An aspartate sits in a loop of the target, a DUF2190 family protein, offering a binder both a backbone to hydrogen-bond with and a negative charge to reckon with. Around it lie valines, isoleucines and a second loop bearing a lysine. The binder is an antibody Fv. All complex structures here are predictions, and each effect on binding is judged by computation rather than measured.

Target: MPERRITVAKNYVEDGKTIEIVATTSLKSGDLVQVGDMFAVAVTDIAAGSAGTGIAEGVFSIPKLTTEDIAVGKKVYLKDNVVQTDATGSLPYVGVVWAPAANGDETVPVKING

Starting design: VH: QVQLVQSGAEVKKPGSSVKVSCKASGGTIRNSHVSWVRQAPGQGLEWMGWILSMIDMTNYAQKFQGRVIITADESSNTAYMELNSLKSEDTAVYYCAKDKGLRAKPRDPDDHDALDIWGQGTMVTVSS VL: DIVLTQTPLSLPVSLGDQASISCRSSQSDPLDDSGDSFHWYLQKPGQSPKLLIYKASNRASGVPDRFSGSGSGTDFTLKISRVEAEDLGVYFCSQSDLGLRWTFGAGTKLELK

A model of the two together, with the target as the first chain:
Amino acid sequence: MPERRITVAKNYVEDGKTIEIVATTSLKSGDLVQVGDMFAVAVTDIAAGSAGTGIAEGVFSIPKLTTEDIAVGKKVYLKDNVVQTDATGSLPYVGVVWAPAANGDETVPVKING
Amino acid sequence: QVQLVQSGAEVKKPGSSVKVSCKASGGTIRNSHVSWVRQAPGQGLEWMGWILSMIDMTNYAQKFQGRVIITADESSNTAYMELNSLKSEDTAVYYCAKDKGLRAKPRDPDDHDALDIWGQGTMVTVSS
Amino acid sequence: DIVLTQTPLSLPVSLGDQASISCRSSQSDPLDDSGDSFHWYLQKPGQSPKLLIYKASNRASGVPDRFSGSGSGTDFTLKISRVEAEDLGVYFCSQSDLGLRWTFGAGTKLELK
Repeated sequence: MPERRITVAKNYVEDGKTIEIVATTSLKSGDLVQVGDMFAVAVTDIAAGSAGTGIAEGVFSIPKLTTEDIAVGKKVYLKDNVVQTDATGSLPYVGVVWAPAANGDETVPVKING
Repeated sequence: QVQLVQSGAEVKKPGSSVKVSCKASGGTIRNSHVSWVRQAPGQGLEWMGWILSMIDMTNYAQKFQGRVIITADESSNTAYMELNSLKSEDTAVYYCAKDKGLRAKPRDPDDHDALDIWGQGTMVTVSS
Repeated sequence: DIVLTQTPLSLPVSLGDQASISCRSSQSDPLDDSGDSFHWYLQKPGQSPKLLIYKASNRASGVPDRFSGSGSGTDFTLKISRVEAEDLGVYFCSQSDLGLRWTFGAGTKLELK
């Protein structure tokens, strides 16, 4: 009901929690999807060529470069379907690390678009 | 462990509405699909719809579109299902059930979207 | 819409028998032919359904190893190697349609001869 804010700002559109994503290849629920310069997490499975809903905010467990220790607050970038702190090669920015991850860990909590 | 506890049985007249509650304990419903599934006496299971309250997204089975309203109150950790314009064929046990939620690791072989936690069911009887 | 056809609808057994239940889907999972969207539930008399097998072949926590699931594409099978009294009830297959919708089979009642 009131989640569409009736706010004092006349230029308000929406809360910005979700965005439409169009799958170029098939996607599974939970997949990290690049949308221009930002990322979203697929809510459901999405067939190639179809549109679906992506979550554009929040903290998600994202696959990481397993050899890397990553401290809270570090920026991470997408390379070869995992995130890492090294941005070399103009890699897409995913978000900031929300809790530390150690060498050997397969995932890291990331606040996307943060 | 997460548990889902539903409101008690209801007897309704045709044309009226019913609202069934599903309160979770031991974990949040916020990031899970909470589904409603009904079972008429002696019959199979029929999925009605779900809510993902984290993003206020609902999806309804075509059969119930326009008659069912699924909501959630995150502060009380409770989902609700309201079914309007009741008919005798709506007499059934109504279950809430949830999956694990959005996948923690996409494509993890141990992650799944099955409904692994079920409420005890709520009998709704529609009679004249 | 996905339609799931379970066979048989009634399966009379003696304790200790092997039991086999089939479920055929009208559509394969468009994103995976390994059965990731395909699950089995058991509903014992007077109880809520409980997850038995997820993703076609994976036993849920606490499910004995006499239960096994198999299949891919549109054809899925649940087997019980030695039926025990606690296994009696109605078995439902289910399939999600991209996580958007759920469909259940009509159920197979496993009952004593």

Numbering runs sequentially along each chain, not by an antibody scheme. Binder residues carry VH or VL, and unlabelled residues belong to the target.

At the start, VL L31 and VL L98 meet the aspartate, D45. CDR-H2 lies against T18, V43, T53 and I55, while CDR-H3 reaches across G30 and D31. Each trial is built on and compared with the best design so far, called the reference.

## Trial 1: VL L31F

The substitution VL L31F, in CDR-L1, is predicted to impair binding. The leucine rests against S26, D45, I46 and A47. Phenylalanine is also hydrophobic, but its broad, rigid ring may fit this spot less well. The variant cannot be placed reliably on the target, so that remains an inference.

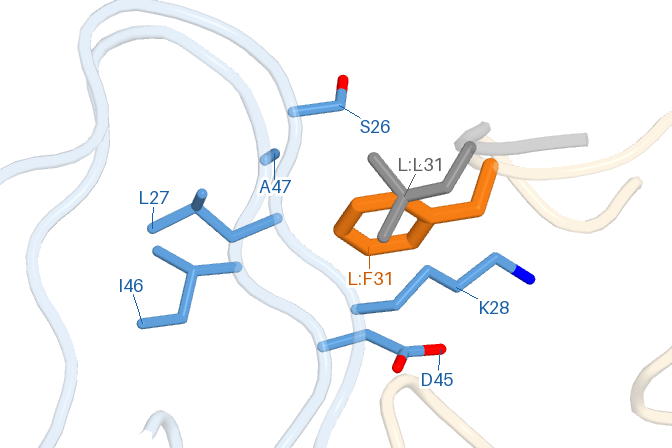
VL L31F beside target S26, D45, I46 and A47, with the old side chain gray, the new one orange and target residues blue. These views use one predicted model apiece and draw its polar contacts as dashes; some don't hold up in repeat predictions, and the text doesn't count them.

## Trial 2: VH M54L, D56R and P106H

Combining VH M54L and VH D56R in CDR-H2 with VH P106H in CDR-H3 is disfavored by the calculation. In the reference, the methionine touches I55, the proline lies on G30 and D31, and the aspartate has no consistent partner. The trial alters shape, charge and loop stiffness at once and yields no trustworthy complex, leaving the cause open.

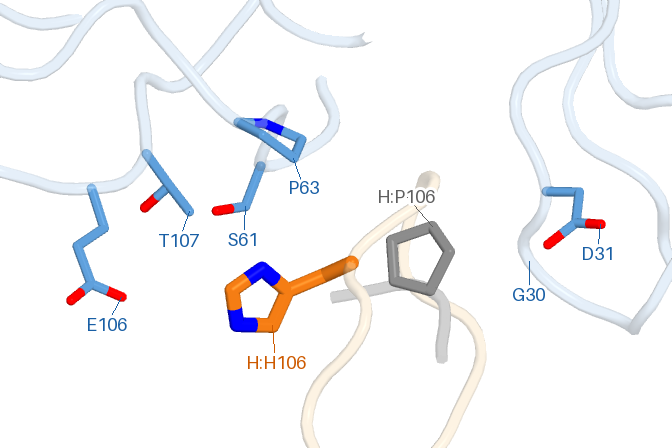
VH P106H with target G30, D31, S61 and P63.

## Trial 3: VL L98S and G99N

With VL L98S and VL G99N in CDR-L3, predicted binding is much stronger. Locally, little changes: serine keeps leucine's backbone hydrogen bond and packing with D45, and VL position 99 still only grazes T44.

The differences appear in the other chain. VH H33 gains a hydrogen bond to the V43 backbone, VH W50 meets T44, and VH L102 shifts from V43 to V41. A smaller residue at VL 98 may let the Fv settle differently, though neither substitution is tested alone. Both enter the reference.

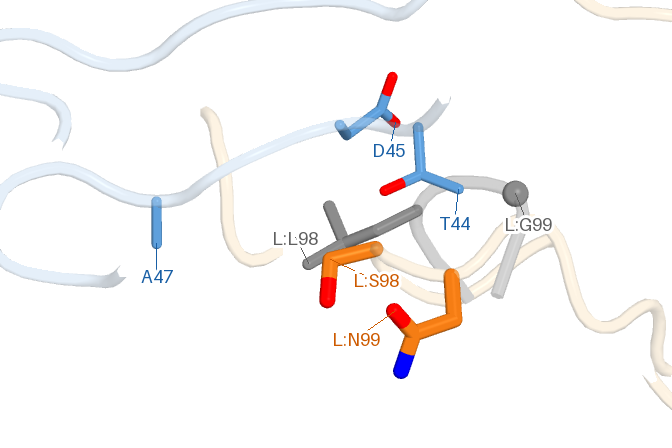
VL L98S and VL G99N beside target T44, D45 and A47.

## Trial 4: VH K105F and VL S98L

The modelled interaction gets weaker when VH K105F, in CDR-H3, accompanies the reversion VL S98L. In the current reference, VH K105 forms backbone hydrogen bonds with G30 and L32 and touches P63. Phenylalanine lies against D31, L32 and P63 but lacks those bonds.

The restored leucine still holds D45, yet VH H33 and VH L52 lose V43, and VH W50 loses T44. This partly undoes the previous trial's gains, so either substitution could contribute.

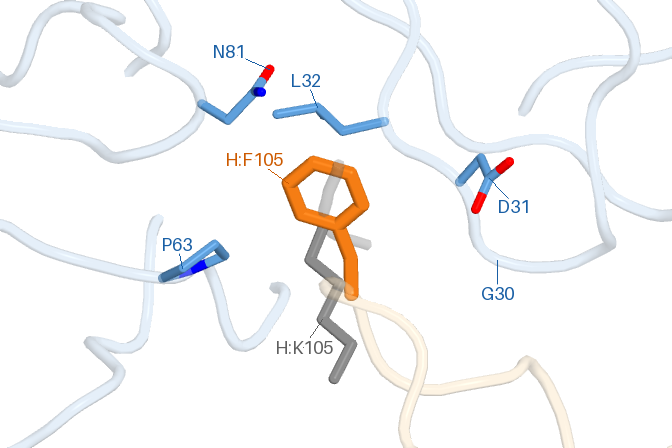
VH K105F among target G30, D31, L32 and P63.

## Trial 5: VL L31I and S37D

The CDR-L1 pair VL L31I and VL S37D is predicted to be neutral. Isoleucine keeps S26, D45 and A47 while trading K28 for I46, as might be expected of a similarly sized aliphatic residue. The serine only brushes K28, and the aspartate finds no steady contact despite its complementary charge. The reference stays as it is.

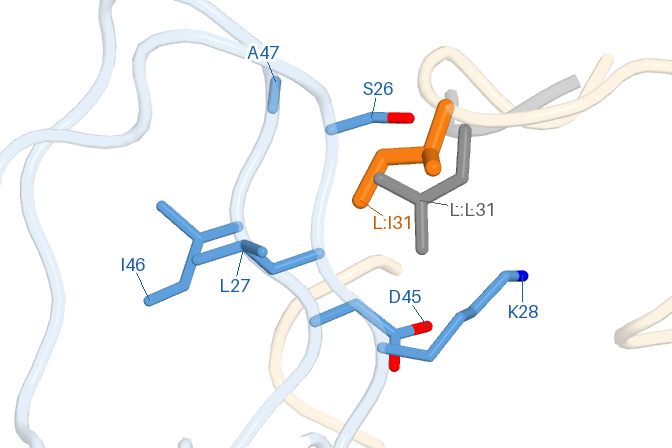
VL L31I with target S26, K28, D45, I46 and A47.

## Trial 6: VH R103W and VL S98G

Predicted binding is weaker with VH R103W in CDR-H3 and VL S98G. Arginine and tryptophan both merely skim G30 and S61, so the large ring adds no real packing. Glycine preserves the backbone hydrogen bond with D45 but loses serine's packing there. That loss, or a more flexible CDR-L3, may matter, as may removal of the arginine's charge.

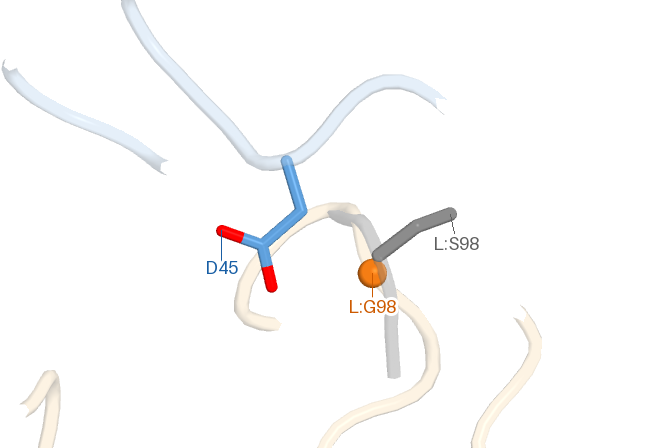
VL S98G next to target D45.

## Trial 7: VH L102S and R103W

Pairing VH L102S with VH R103W is strongly disfavored by the calculation. The CDR-H3 leucine covers G30 and V41, a nonpolar surface that a short, polar serine would struggle to bury. The tryptophan also appears in the milder setback of trial 6, which casts suspicion on the serine, but there is no dependable structure to confirm it.

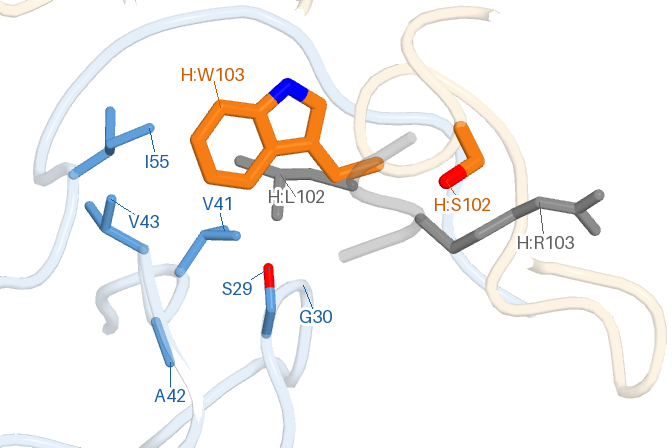
VH L102S and VH R103W near target G30, V41, V43 and I55.

## Trial 8: VH H33W

On its own, VH H33W in CDR-H1 is predicted to be highly deleterious. Histidine hydrogen-bonds to the V43 backbone, an interaction that depends on distance and angle. Tryptophan can donate a hydrogen bond too, but its larger ring system probably cannot adopt the same geometry. The calculation finds no convincing way to seat this variant.

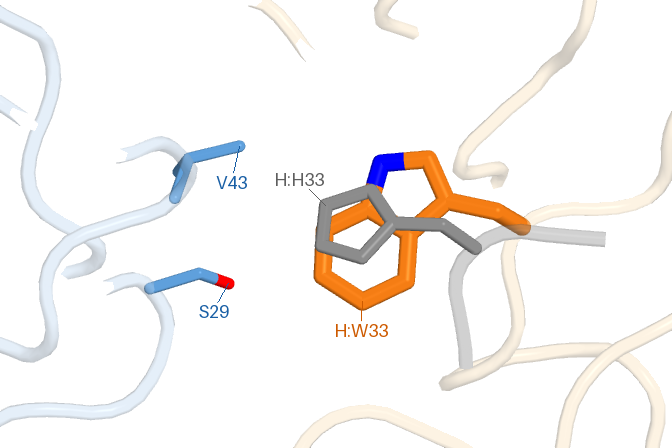
VH H33W beside target S29 and V43.

## Trial 9: VH H33S, VH K105V and VL S98Y

Together, VH H33S, VH K105V and VL S98Y make the modelled interaction far weaker. All three original residues bond to target backbone: the histidine at V43, the lysine at G30 and L32, and the serine at D45. The new serine may be too short, the branched valine may distort CDR-H3, and tyrosine may crowd CDR-L3. With the variant's placement uncertain, these possibilities cannot be separated.

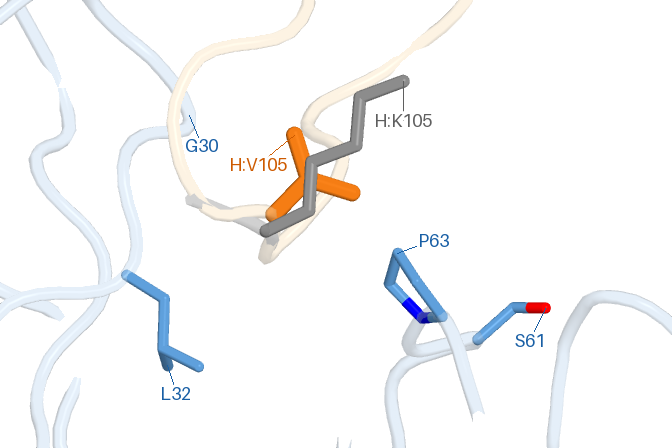
VH K105V with target G30, L32, S61 and P63.

## Trial 10: VH H33Y and A104Y

Introducing two tyrosines, VH H33Y and VH A104Y, is predicted to impair binding severely. The alanine in CDR-H3 nestles against V41 and F60 while its backbone bonds to G30, suggesting little room for a ring. The histidine that bonds to V43 is also replaced, which could be enough by itself. No reliable binding arrangement emerges.

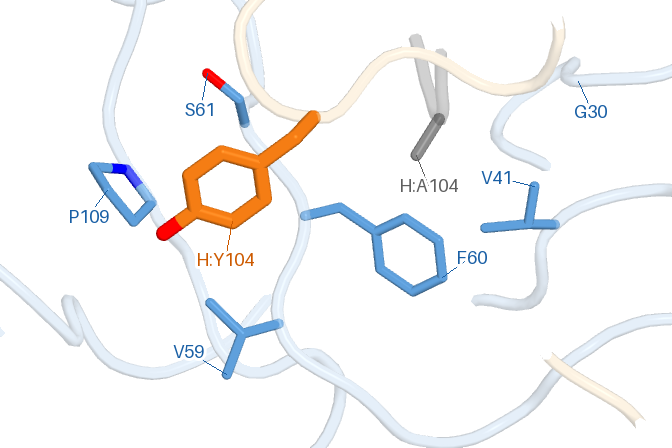
VH A104Y, overlaid on the reference pose, with target G30, V41 and F60.

## Trial 11: VH L102Y and VL S98L

With VH L102Y and VL S98L, predicted binding is much weaker. The tyrosine looks productive: it keeps G30 and V41, adds V43, I55 and F60, and hydrogen-bonds to S29 and the V43 backbone. VL L98 retains its hold on D45.

However, VH H33, VH W50 and VH L52 lose the same contacts as in trial 4. The shared reversion is a plausible cause, and tyrosine may also compete with the histidine for V43. One residue can gain contacts while the interface as a whole suffers.

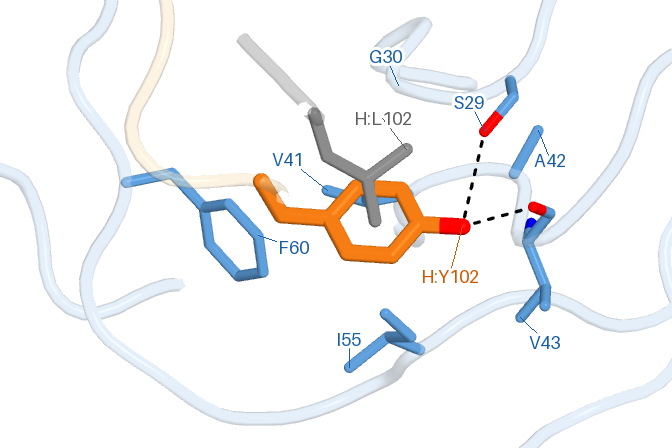
VH L102Y among target S29, G30, V41, V43, I55 and F60.

## Trial 12: VL S98N and L100E

The calculation disfavors VL S98N combined with VL L100E in CDR-L3. Asparagine keeps the backbone bond with D45 and adds one to T44, but gives up packing against D45. Elsewhere, VH L102 picks up V43. Glutamate touches T44 as leucine does, while bringing a negative charge close to D45. Repulsion between the two carboxylates is a likely contributor.

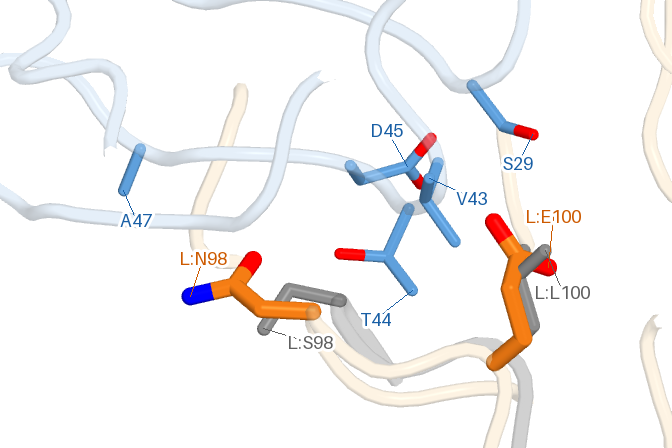
VL S98N and VL L100E near target V43, T44 and D45.

## Trial 13: VH L52V and VL L100K

VH L52V in CDR-H2, together with VL L100K, is predicted to improve binding. Lysine exchanges leucine's contact with T44 for a salt bridge to D45. The shorter valine hardly reaches V43, and VH L102 moves there from V41. VH M57 gains T53, while VH W50 loses T44 and VH R107 loses D31.

Set beside the glutamate of trial 12, this suggests that VL 100 benefits from a charge opposite to that of D45, although neither trial isolates it. Both substitutions are carried forward.

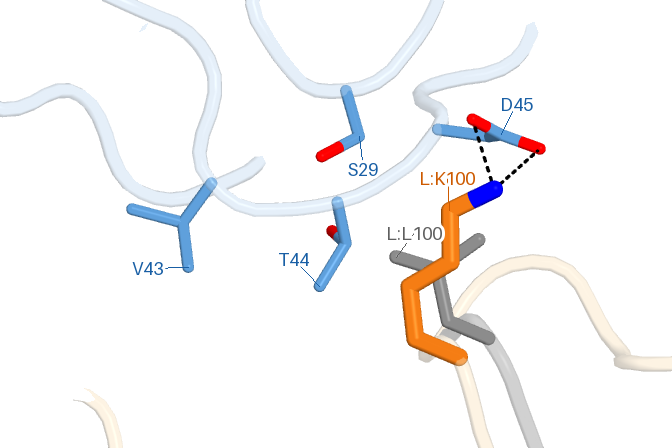
VL L100K with target S29, V43, T44 and D45.

## Trial 14: VH P106L

The single substitution VH P106L strengthens the modelled interaction. In this reference, the CDR-H3 proline touches only N81. Leucine keeps that contact and extends to L32, P63 and L78, a hydrophobic patch whose burial plausibly explains the gain.

Its neighbors adjust too, perhaps because proline no longer restrains the loop. VH A104 trades V41 for L32, and VH K105 leaves P63, meets D31 and bonds to the S29 backbone. VH M54 loses a contact with F60. This variant becomes the reference.

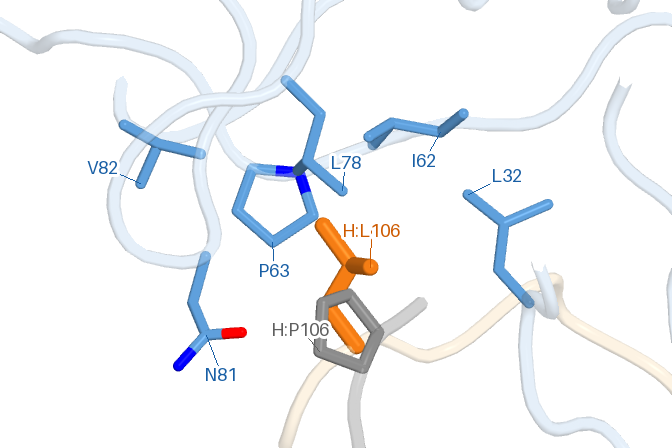
VH P106L beside target L32, P63, L78 and N81.

## Trial 15: VH L106I, VL D32W and VL D36Y

The combination of VH L106I with VL D32W and VL D36Y is predicted to be beneficial. The two CDR-L1 aspartates make only glancing contact with K28. Tryptophan instead spreads over S26, L27, K28 and D45 and hydrogen-bonds to D45, while tyrosine lies against K28. Aromatic rings are well suited to a lysine's long hydrocarbon stem.

VL D29 also ceases to sit near the like-charged D45, though VL L31 loses its contact there. At VH 106, isoleucine keeps L32 and N81 but gives up P63 and L78. The contacts therefore point toward CDR-L1 as the source of the gain, without proving it. All three substitutions are kept.

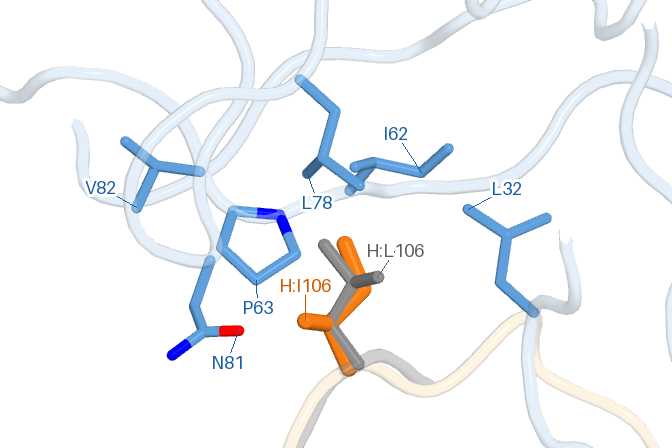
VH L106I with target L32, P63, L78 and N81.

## Trial 16: VH M54Y and R107H

Predicted binding weakens with VH M54Y in CDR-H2 and VH R107H in CDR-H3. Tyrosine preserves methionine's contact with I55, adds E57 and bonds to its backbone. Histidine rests against N81 as arginine does and adds a hydrogen bond. These apparent gains do not explain the result, and neither substitution is retained.

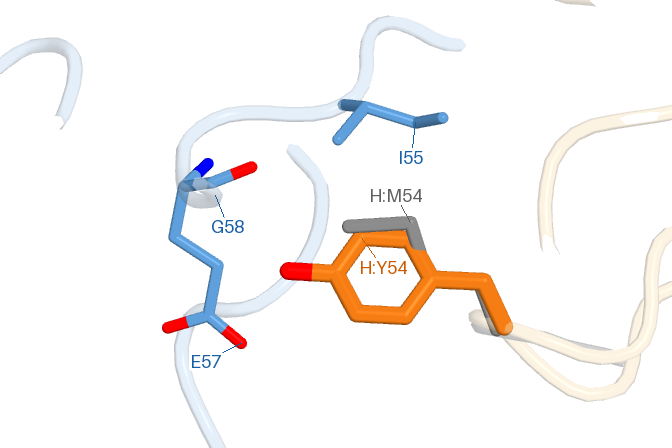
VH M54Y beside target I55, E57 and G58.

## The resulting design

The best design overall comes from trial 15. It carries VH L52V and P106I, plus VL D32W, D36Y, L98S, G99N and L100K. Its interface is modelled with confidence, and its predicted binding is much stronger than that of the starting design.

Final design: VH: QVQLVQSGAEVKKPGSSVKVSCKASGGTIRNSHVSWVRQAPGQGLEWMGWIVSMIDMTNYAQKFQGRVIITADESSNTAYMELNSLKSEDTAVYYCAKDKGLRAKIRDPDDHDALDIWGQGTMVTVSS VL: DIVLTQTPLSLPVSLGDQASISCRSSQSDPLWDSGYSFHWYLQKPGQSPKLLIYKASNRASGVPDRFSGSGSGTDFTLKISRVEAEDLGVYFCSQSDSNKRWTFGAGTKLELK

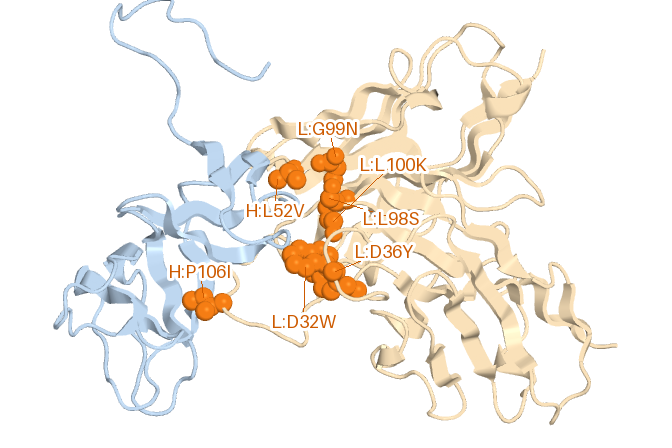
The whole final complex, with the target pale blue, the binder pale orange and side chains that differ from the start as orange spheres.

## What this target wants

The predictions favor a binder that hydrogen-bonds to exposed target backbone: VH H33 at V43, VH A104 and VH K105 along S29, G30 and L32, and VL S98 at D45. They favor keeping these side chains, since every trial replacing one fares worse, although only the histidine is tested alone.

Around those anchors, the preferred designs put leucine at VH 102 by V43, and leucine or isoleucine at VH 106 by L32, while VH M54, I55 and M57 supply further hydrophobic packing. On the light chain, they have a positive charge at VL 100 facing D45, aromatic rings at VL 32 and VL 36 against K28, and an aliphatic residue at VL 31.

The calculations argue against a negative charge beside D45, against either bulk or glycine at VL 98, and against large aromatic rings at VL 31 or at VH 33, 102, 104 and 105. Above all, they favor added packing that leaves the backbone hydrogen bonds intact.